Target, a MarR-family DNA-binding transcriptional regulator from Saccharopolyspora: MVVKIDSPLPPEQLGPRLAEIYAVLGPLYRRATRVVENESPHTGLSVGVRTVLELLVRTGTAETVPQIARTLGLSRQFVQRMVNDALEQGFVVLKRNPAHRRSSLVELTEPGQTAIRTVQGSEHEVLGHVDGDLTDAEIATTLRVLRRMLAAVNEIDV

Starting design, an 84-residue minibinder: GETLYEQLIKAADSGDKKKVASVLKDFQRKLEELRLTSVMGGDDAEEAKKELEEVKKELNKILDRYAKKFPAQVFFMKFFIDVV

A model of the two together, with the target as the first chain:
């Protein structure tokens, strides 16, 4: 009796299988961004403001505009525009940067934290009611595969 | 100045893989900024939307020309164009 085990796919088999994943990622990404865009009138968070707030929640720290720009892969000028929108709405404030007095740290306010937390909580609830039988192991495997694909793409950019 | 399109064609013609990757990264930034502008509700949203589609179209023409020479870069950049 031969016990079958998972083994690495050879390149000629792996390529087509990864292409199948990319074929799903495109529509998934487009649909997800459309959902966020359609919800912005109801949440009070434009896509630009949301992008800044999500980053600050994820890092858990106040960040300078140059730091945000590097993380997002966007120009400083473009990030400044999004930060200005968030400032105008009271979702962030500028704090003194003890490491560099001529730069300011962009920090979430209590209203900003509440706004992004509310939107993310609502989205997590919707995701949790998706009809399916997905297991933790399946999610962990998917994340591993997606992270490996991301690393490969980043290597090509060098 | 030299446009991103001109930079890409020049780099691709010379076979400079690192410069091709660098210029494509600049295109990714430009496309993402246009996409965000198009959905941020400012006075420039409609113009950004039109420019986004124009850049996608022109960049695809260049990518098609060099698909055999830079197959990996073209594949991933076309994926990016499709999702932006």
């Amino acid at each position: 009796m031969v016990v079958k085990i998972d083994s690495p796919l050879p390149p000629e088999q792996l390529g087509p299988r990864l292409a199948e994943i990319y074929a799903v990622l495109g529509p998934l990404y487009r649909r997800a961004t459309r959902v966020v865009e359609n919800e912005s009138p109801h949440t009070g968070l434009s896509v630009g403001v949301r992008t800044v707030l999500e980053l600050l929640v994820r890092t858990g720290t106040a960040e300078t505009v140059p730091q945000i720009a590097r993380t997002l892969g966007l120009s400083r000028q473009f990030v400044q525009r999004m930060v200005n929108d968030a400032l105008e709405q009271g979702f962030v404030v500028l704090k003194r940067n003890p490491a560099h007095r001529r730069s300011s740290l962009v920090e979430l306010t209590e209203p900003g934290q509440t706004a992004i937390r509310t939107v993310q909580g609502s989205e997590h609830e919707v995701l949790g009611h998706v009809d399916g039988d997905l297991t933790d192991a399946e999610i962990a495997t998917t994340l591993r595969v997606l992270r490996r694909m991301l690393a490969a793409v980043n290597e090509i950019d060098v | 100045g030299e446009t991103l399109y001109e930079q890409l064609i020049k780099a691709a013609d010379s076979g400079d893989k690192k410069k091709v990757a660098s210029v494509l990264k600049d295109f990714q930034r430009k496309l993402e900024e246009l996409r965000l502008t198009s959905v941020m509700g400012g006075d420039d949203a409609e113009e950004a939307k039109k420019e986004l589609e124009e850049v996608k179209k022109e960049l695809n023409k260049i990518l098609d020309r060099y698909a055999k020479k830079f197959p990996a870069q073209v594949f991933f950049m076309k994926f990016f164009i499709d999702v932006v």

The starting design met the target mainly through two helices. Binder helix 2 lay against target L74, S75, F78 and M82 and reached across to E37, V47 and G48. Binder helix 4 covered a largely hydrophobic surface formed by target Y22, L25, G26, Y29, V153 and I156, with R30 at its edge. All structures and binding outcomes here were computed, and none came from an assay.

Each step mutated the parent sequence, meaning the best design up to that point. Mutated positions always belong to the binder.

## Step 1: Q28→E/R29→W/M40→L

Variant Q28→E/R29→W/M40→L had a much lower predicted affinity than the starting design. In the parent, Q28 grazed target D157, R29 lay against target L74 and S75, and M40 reached target G48, F78, R81 and M82. The variant could not be placed reliably. An acid near D157, a bulky indole at 29 or leucine's shorter reach could each have contributed.

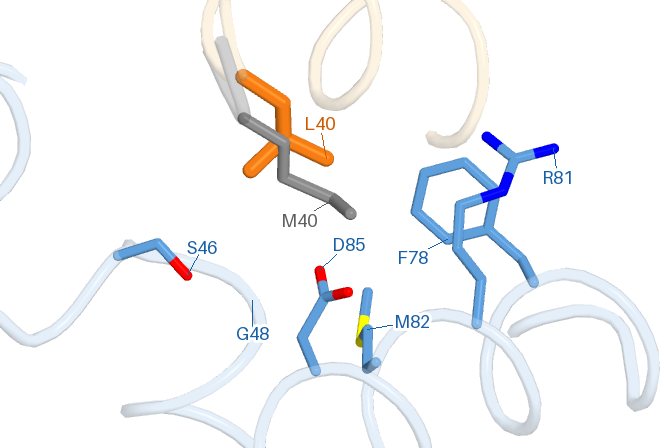
M40→L near target G48, F78, R81 and M82, with the old side chain gray, the new one orange and target residues blue. These views use one predicted model apiece and draw its polar contacts as dashes; the text follows the consensus of the predictions, so the two can differ.

## Step 2: E33→D/F79→Y

The E33→D/F79→Y variant was thought to leave the binder far less able to bind the target. E33 had hydrogen-bonded to target S75, including its backbone, and rested on target F78, while F79 covered target Y22, L25 and G26. No trustworthy complex emerged. Although both mutations were conservative, aspartate may have fallen short of S75, and tyrosine may have brought a hydroxyl into a nonpolar contact.

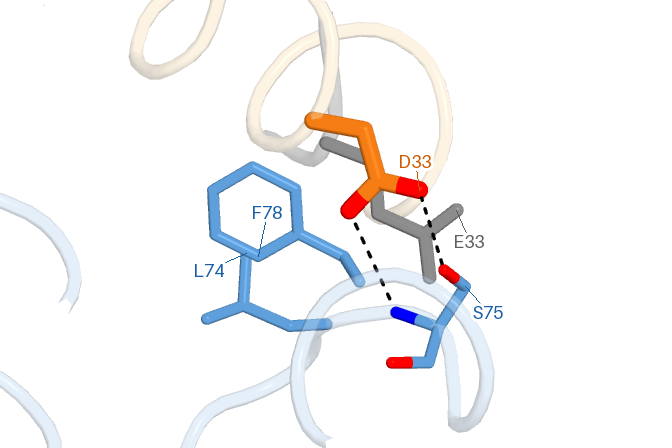
E33→D beside target L74, S75 and F78.

## Step 3: R29→I/E33→A/M40→Y

In our computational screen, R29→I/E33→A/M40→Y was predicted to weaken binding sharply. All three positions had touched the target from helix 2, and the variant's placement was uncertain. Alanine cannot make the side-chain hydrogen bonds that E33 offered target S75, but branching at 29 or a rigid ring at 40 may also have mattered.

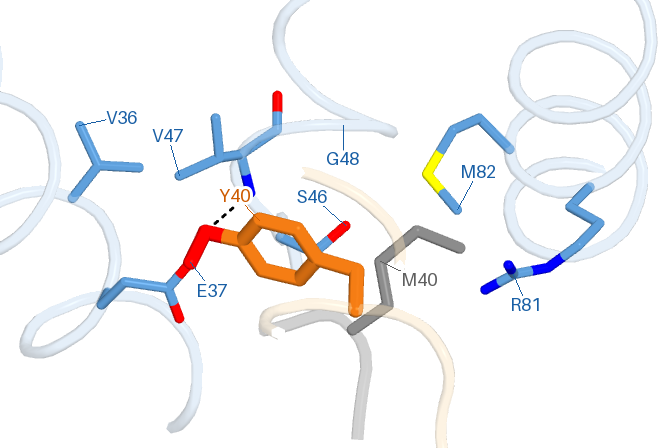
M40→Y among target S46, V47, G48, R81 and M82.

## Step 4: R29→Q/F76→L

The R29→Q/F76→L variant was built from the parent sequence and was predicted to be the stronger binder. Q29 kept arginine's contacts with target L74 and S75, and L76 kept phenylalanine's with target Y22, V153 and I156. Binder M40 lost touch with target R81. These contacts did not explain the gain, although a smaller side chain may have fitted more easily at either position. Both mutations were carried forward.

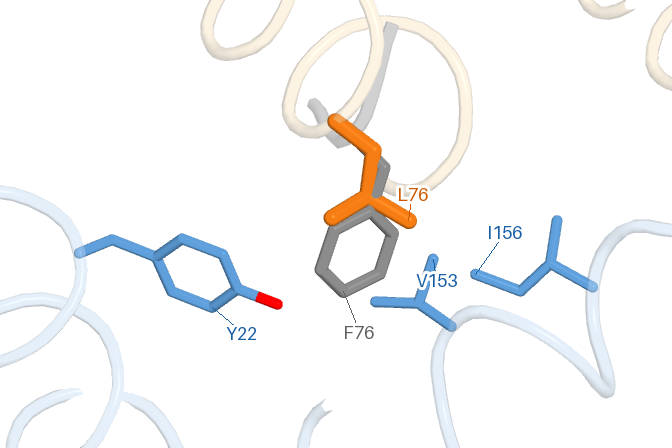
F76→L against target Y22, V153 and I156.

## Step 5: L36→K/M40→Q/D44→Y

Variant L36→K/M40→Q/D44→Y behaved in the model as a severely compromised binder. L36 had sat on target L74 and F78, and M40 on target G48 and F78, whereas D44 in helix 3 had no persistent contact in this parent. No reliable arrangement was found. Putting lysine's charge against a leucine and an aromatic ring was one plausible cause.

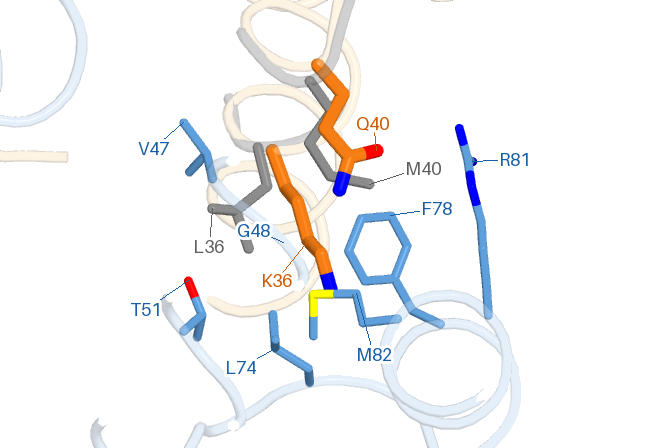
L36→K/M40→Q overlaid on the parent's pose, near target V47, G48, L74 and F78.

## Step 6: E33→Y/L36→T/T37→M

The predicted outcome of E33→Y/L36→T/T37→M for engagement of the target was a large loss. E33 and L36 had both rested on target F78, while T37 only brushed target F78 and R81. The new complex was too uncertain to read. Tyrosine probably could not reproduce glutamate's bonds to target S75, and threonine offered less hydrophobic surface than leucine.

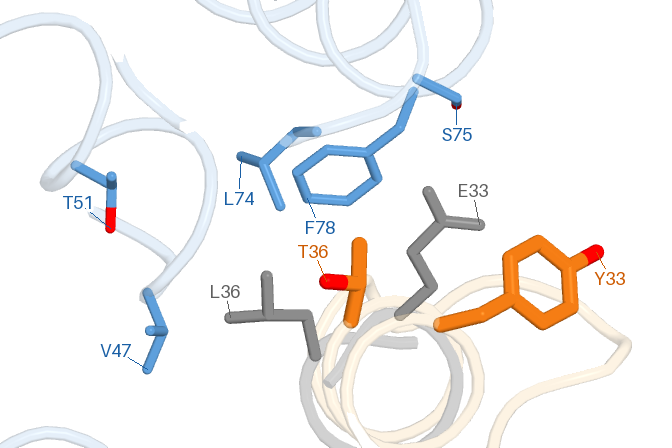
L36→T and E33→Y near target V47, L74, S75 and F78.

## Step 7: E33→L/F79→L

Variant E33→L/F79→L had a computed affinity far below that of the parent sequence. Leucine at 33 had no polar group for target S75, and leucine at 79 removed the flat ring that had spanned target Y22, L25 and G26. With both helices altered and no dependable pose, the two effects could not be separated.

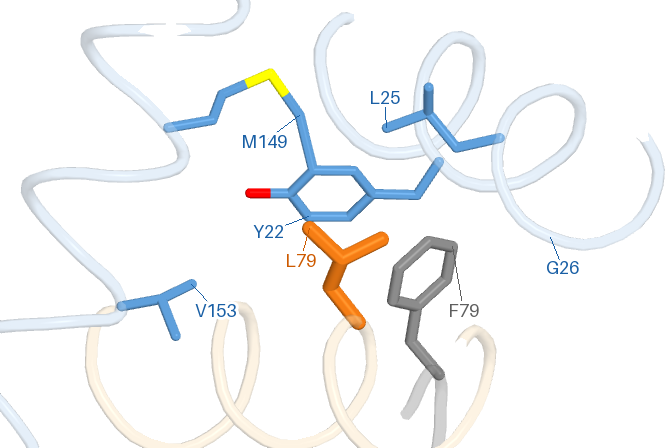
F79→L over target Y22, L25 and G26.

## Step 8: K25→E/Q29→L/D82→S

The K25→E/Q29→L/D82→S variant was expected to be much less able to bind the target. S82 kept a backbone hydrogen bond to target R30 but lost aspartate's salt bridge. L29 still touched target L74 but no longer S75, and E25 gave up lysine's marginal contact with target D157. The loss of charge pairing at R30 seemed a likely contributor, though it was not tested alone.

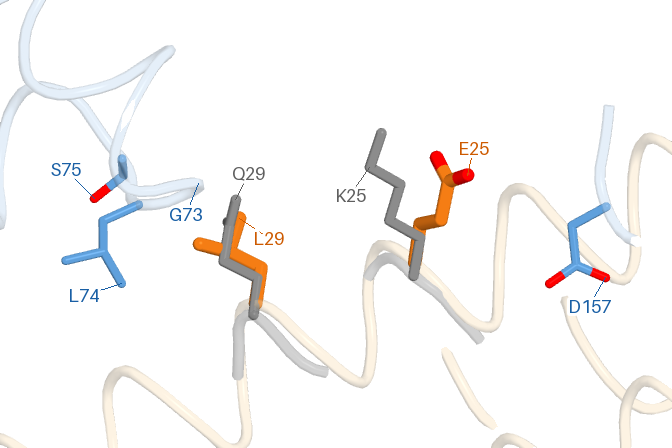
Q29→L and K25→E, with target G73, L74, S75 and D157.

## Step 9: Q28→R/E32→L/M40→D

Our screen predicted that Q28→R/E32→L/M40→D would strengthen binding. M40 had leaned on target G48 and F78. D40 instead lay against target S46 and V47 and hydrogen-bonded to the backbone of V47 and G48. These residues begin a target helix, where exposed backbone NH groups generally suit a short carboxylate.

L32 touched target L74 as glutamate had, but with a better-matched nonpolar side chain, and position 28 had no lasting contact before or after. Elsewhere, binder L36 gained target V47, and binder R35 and the backbone of V84 gained target R34. No mutation could be credited alone, and all three were carried forward.

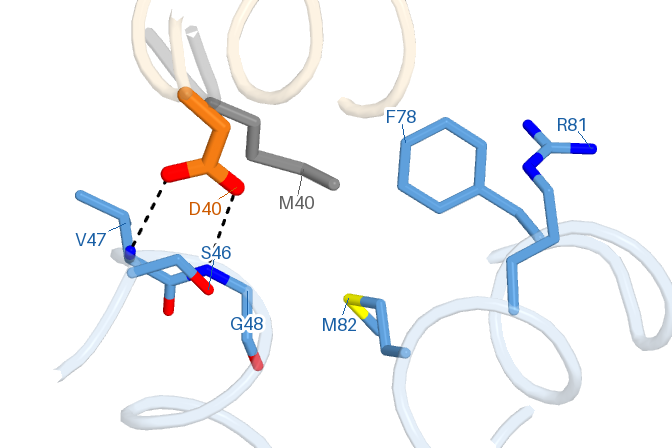
M40→D with target S46, V47, G48 and F78.

## Step 10: E33→K/D40→H/D82→P

The E33→K/D40→H/D82→P variant, made from the new parent sequence, was modelled as by far the weaker binder. It removed the carboxylates that had engaged target S75, the V47–G48 backbone and R30, and its position on the target was unresolved. Proline may also have distorted the end of binder helix 4.

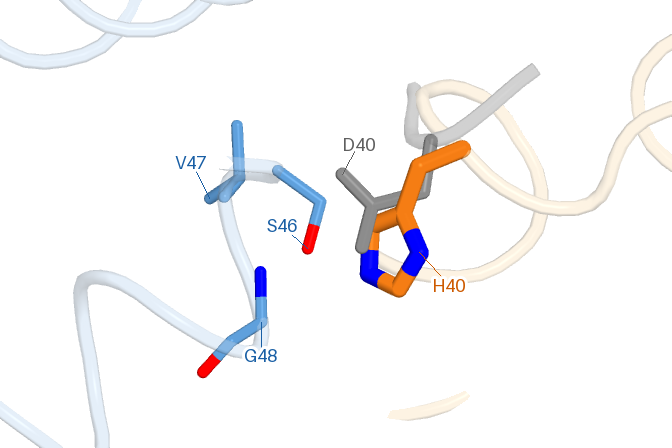
D40→H overlaid on the parent's pose, beside target S46, V47 and G48.

## Step 11: A21→N/R35→K

Variant A21→N/R35→K behaved computationally as a binder roughly equivalent to the parent sequence. A21 had only skimmed target D157, whereas N21 hydrogen-bonded to the backbone of target I156. K35 preserved the salt bridge to target E37 and shed both arginine's packing on target R34 and its closeness to that like charge. However, binder Q29 lost a hydrogen bond to the target S75 backbone, and binder V84 lost its bond to R34. Gains and losses may have cancelled, and the parent was retained.

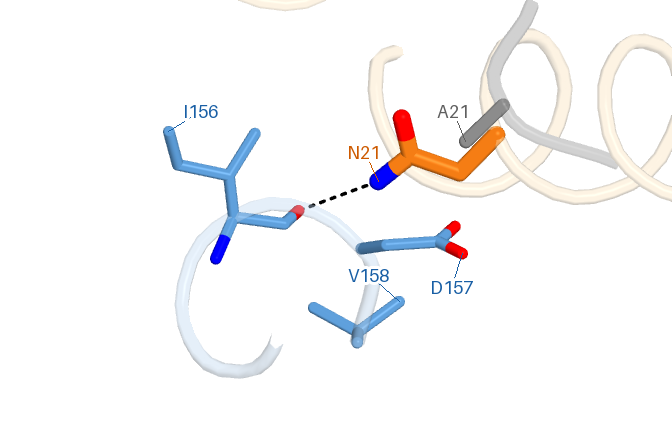
A21→N near target I156, D157 and V158.

## Step 12: R28→P/E33→Y/D40→V

For R28→P/E33→Y/D40→V, the computed outcome was a major loss of target engagement, with no credible complex. R28 had made no regular contact, but proline there could have kinked helix 2. The other mutations removed the acids bonded to target S75 and to the backbone of target V47 and G48.

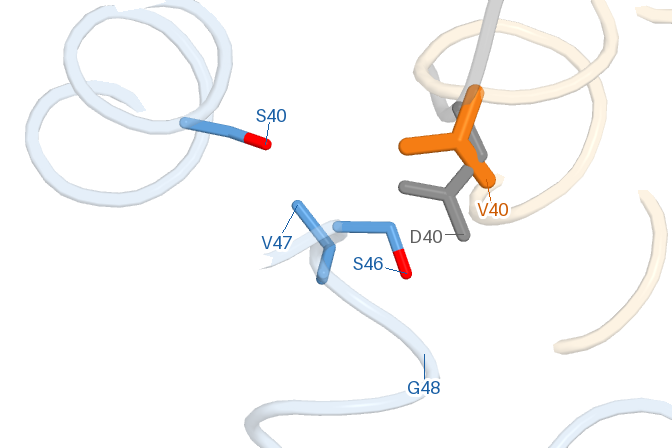
D40→V overlaid on the parent's pose, near target S46, V47 and G48.

## Step 13: L32→R/D40→Q

Variant L32→R/D40→Q had a lower predicted affinity than the parent sequence. R32 stayed on target L74 and added packing and a backbone hydrogen bond at target G73. Q40, longer than aspartate and uncharged, made only glancing contact with target V47 and G48 and lost the hydrogen bonds to them. This suggested that aspartate's fit was worth more than the new bond, although losing leucine at 32 may also have had a cost.

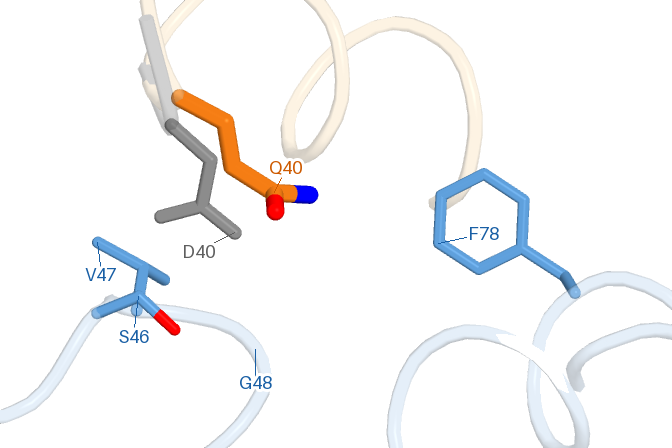
D40→Q beside target S46, V47, G48 and F78.

## Step 14: F79→W/V83→W

The F79→W/V83→W variant was predicted to leave the binder far less able to bind. W79 still met target Y22 and L25, and W83 met target Y29, but both lost target G26. Binder D82 also lost its salt bridge to target R30, and binder R35 no longer contacted target R34. Glycine lets a neighboring helix approach closely, and the two large rings may have held helix 4 away.

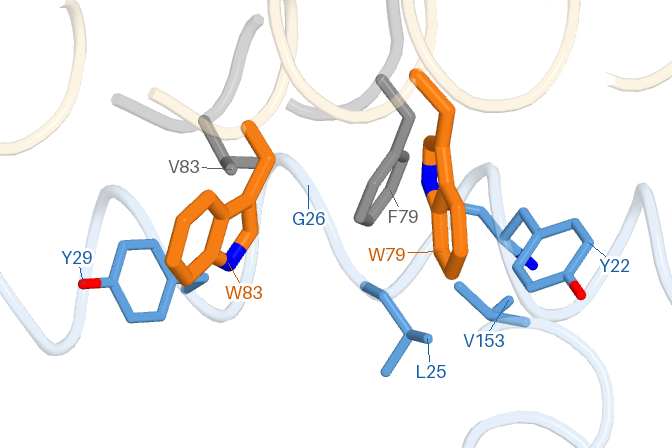
F79→W/V83→W over target Y22, L25, G26 and Y29.

## Step 15: Q29→A/E33→K

In the screen, Q29→A/E33→K was predicted to weaken binding greatly. In the parent, Q29 and E33 both hydrogen-bonded to the backbone of target S75. The variant yielded no convincing pose. Alanine has no side-chain polar group, and lysine donates hydrogen bonds where glutamate accepts them, so S75 may have lost both partners.

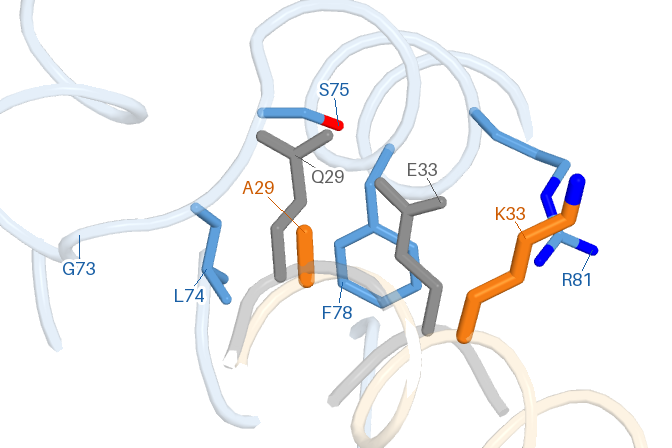
Q29→A/E33→K near target G73, L74, S75 and F78.

## Step 16: E33→K/L76→E

Built from the same parent, E33→K/L76→E was expected to be a much weaker binder. Besides reversing the charge facing target S75, it put an acid where leucine had covered target V153 and I156. Burying a carboxylate there would probably be costly, but the modelled complex was too doubtful to show this.

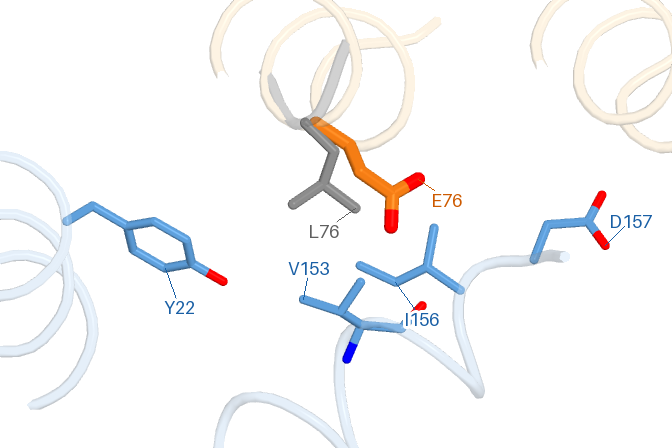
L76→E overlaid on the parent's pose, near target Y22, V153, I156 and D157.

## Step 17: K25→R/E33→M

Variant K25→R/E33→M behaved in the prediction as a badly compromised binder. R25 formed a salt bridge with target D157, where lysine had no stable contact. M33 kept the packing on target F78 but lost the hydrogen bonds to target S75. Binder Q29 also came away from S75, and binder V84 lost its bond to target R34. The pattern suggested that position 33 needed its polar tip, and that neither packing nor a peripheral salt bridge could make up for it.

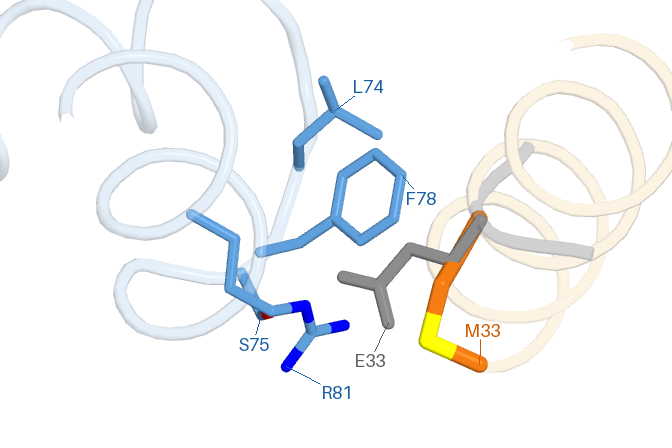
E33→M beside target L74, S75, F78 and R81.

## Step 18: K25→Q/E33→D/F75→L

The modelled outcome of K25→Q/E33→D/F75→L for target engagement was a steep loss. K25 had no consistent partner, while binder F75 had rested on target Y22. The variant could not be positioned with confidence. As in step 2, aspartate kept the charge at 33 but may have lacked the reach to target S75, and losing the aromatic contact could have added to the damage.

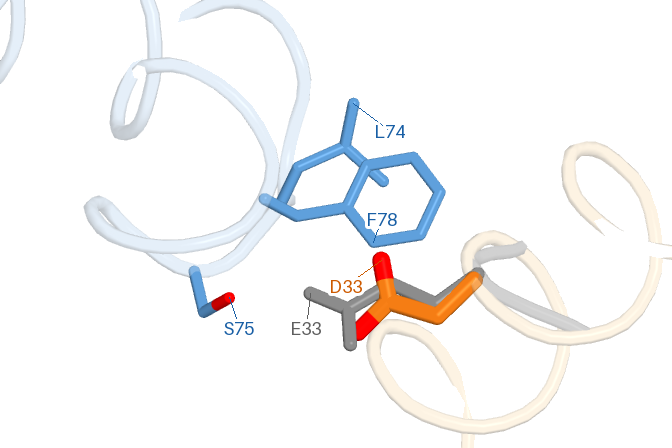
E33→D overlaid on the parent's pose, near target L74, S75 and F78.

## Final design and target preferences

The best design was the one from step 9: GETLYEQLIKAADSGDKKKVASVLKDFRQKLLELRLTSVDGGDDAEEAKKELEEVKKELNKILDRYAKKFPAQVFLMKFFIDVV

It carried Q28→R/R29→Q/E32→L/M40→D/F76→L. It was predicted to bind far better than the starting design, with a confidently modelled interface.

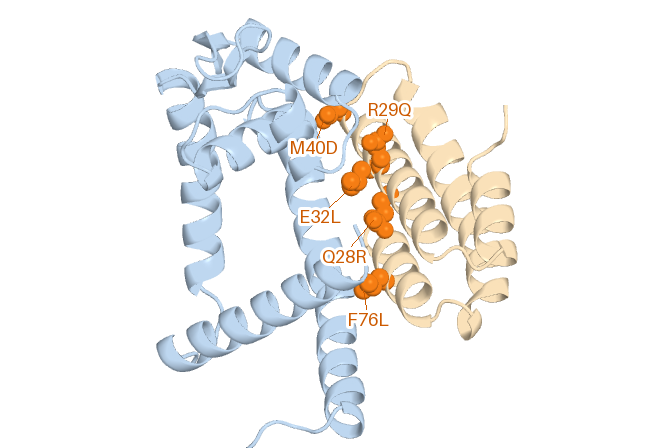
The final complex, with the target pale blue, the binder pale orange and side chains that differ from the start as orange spheres.

On binder helix 2, the predictions favored precise polar contacts on either side of a hydrophobic center. Glutamate at 33, supported by glutamine at 29, engaged target S75, and aspartate at 40 met the backbone of target V47 and G48. Every variant that replaced E33 fared far worse, though each also carried other mutations. Leucines at 32 and 36 and valine at 39 covered target L74, F78 and V47, while arginine or lysine at 35 paired with target E37.

On helix 4, the predictions favored phenylalanines at 75 and 79, leucine at 76 and a compact valine at 83 over target Y22, L25, G26, Y29, V153 and I156, with aspartate at 82 for target R30.

They argued against giving up the acids at 33, 40 and 82, shortening E33, placing charges at 36 or 76, and crowding target G26 with tryptophans. Extra polar contacts from binder positions 21, 25 or 32 brought no net predicted gain in variants that lost hydrogen bonds elsewhere.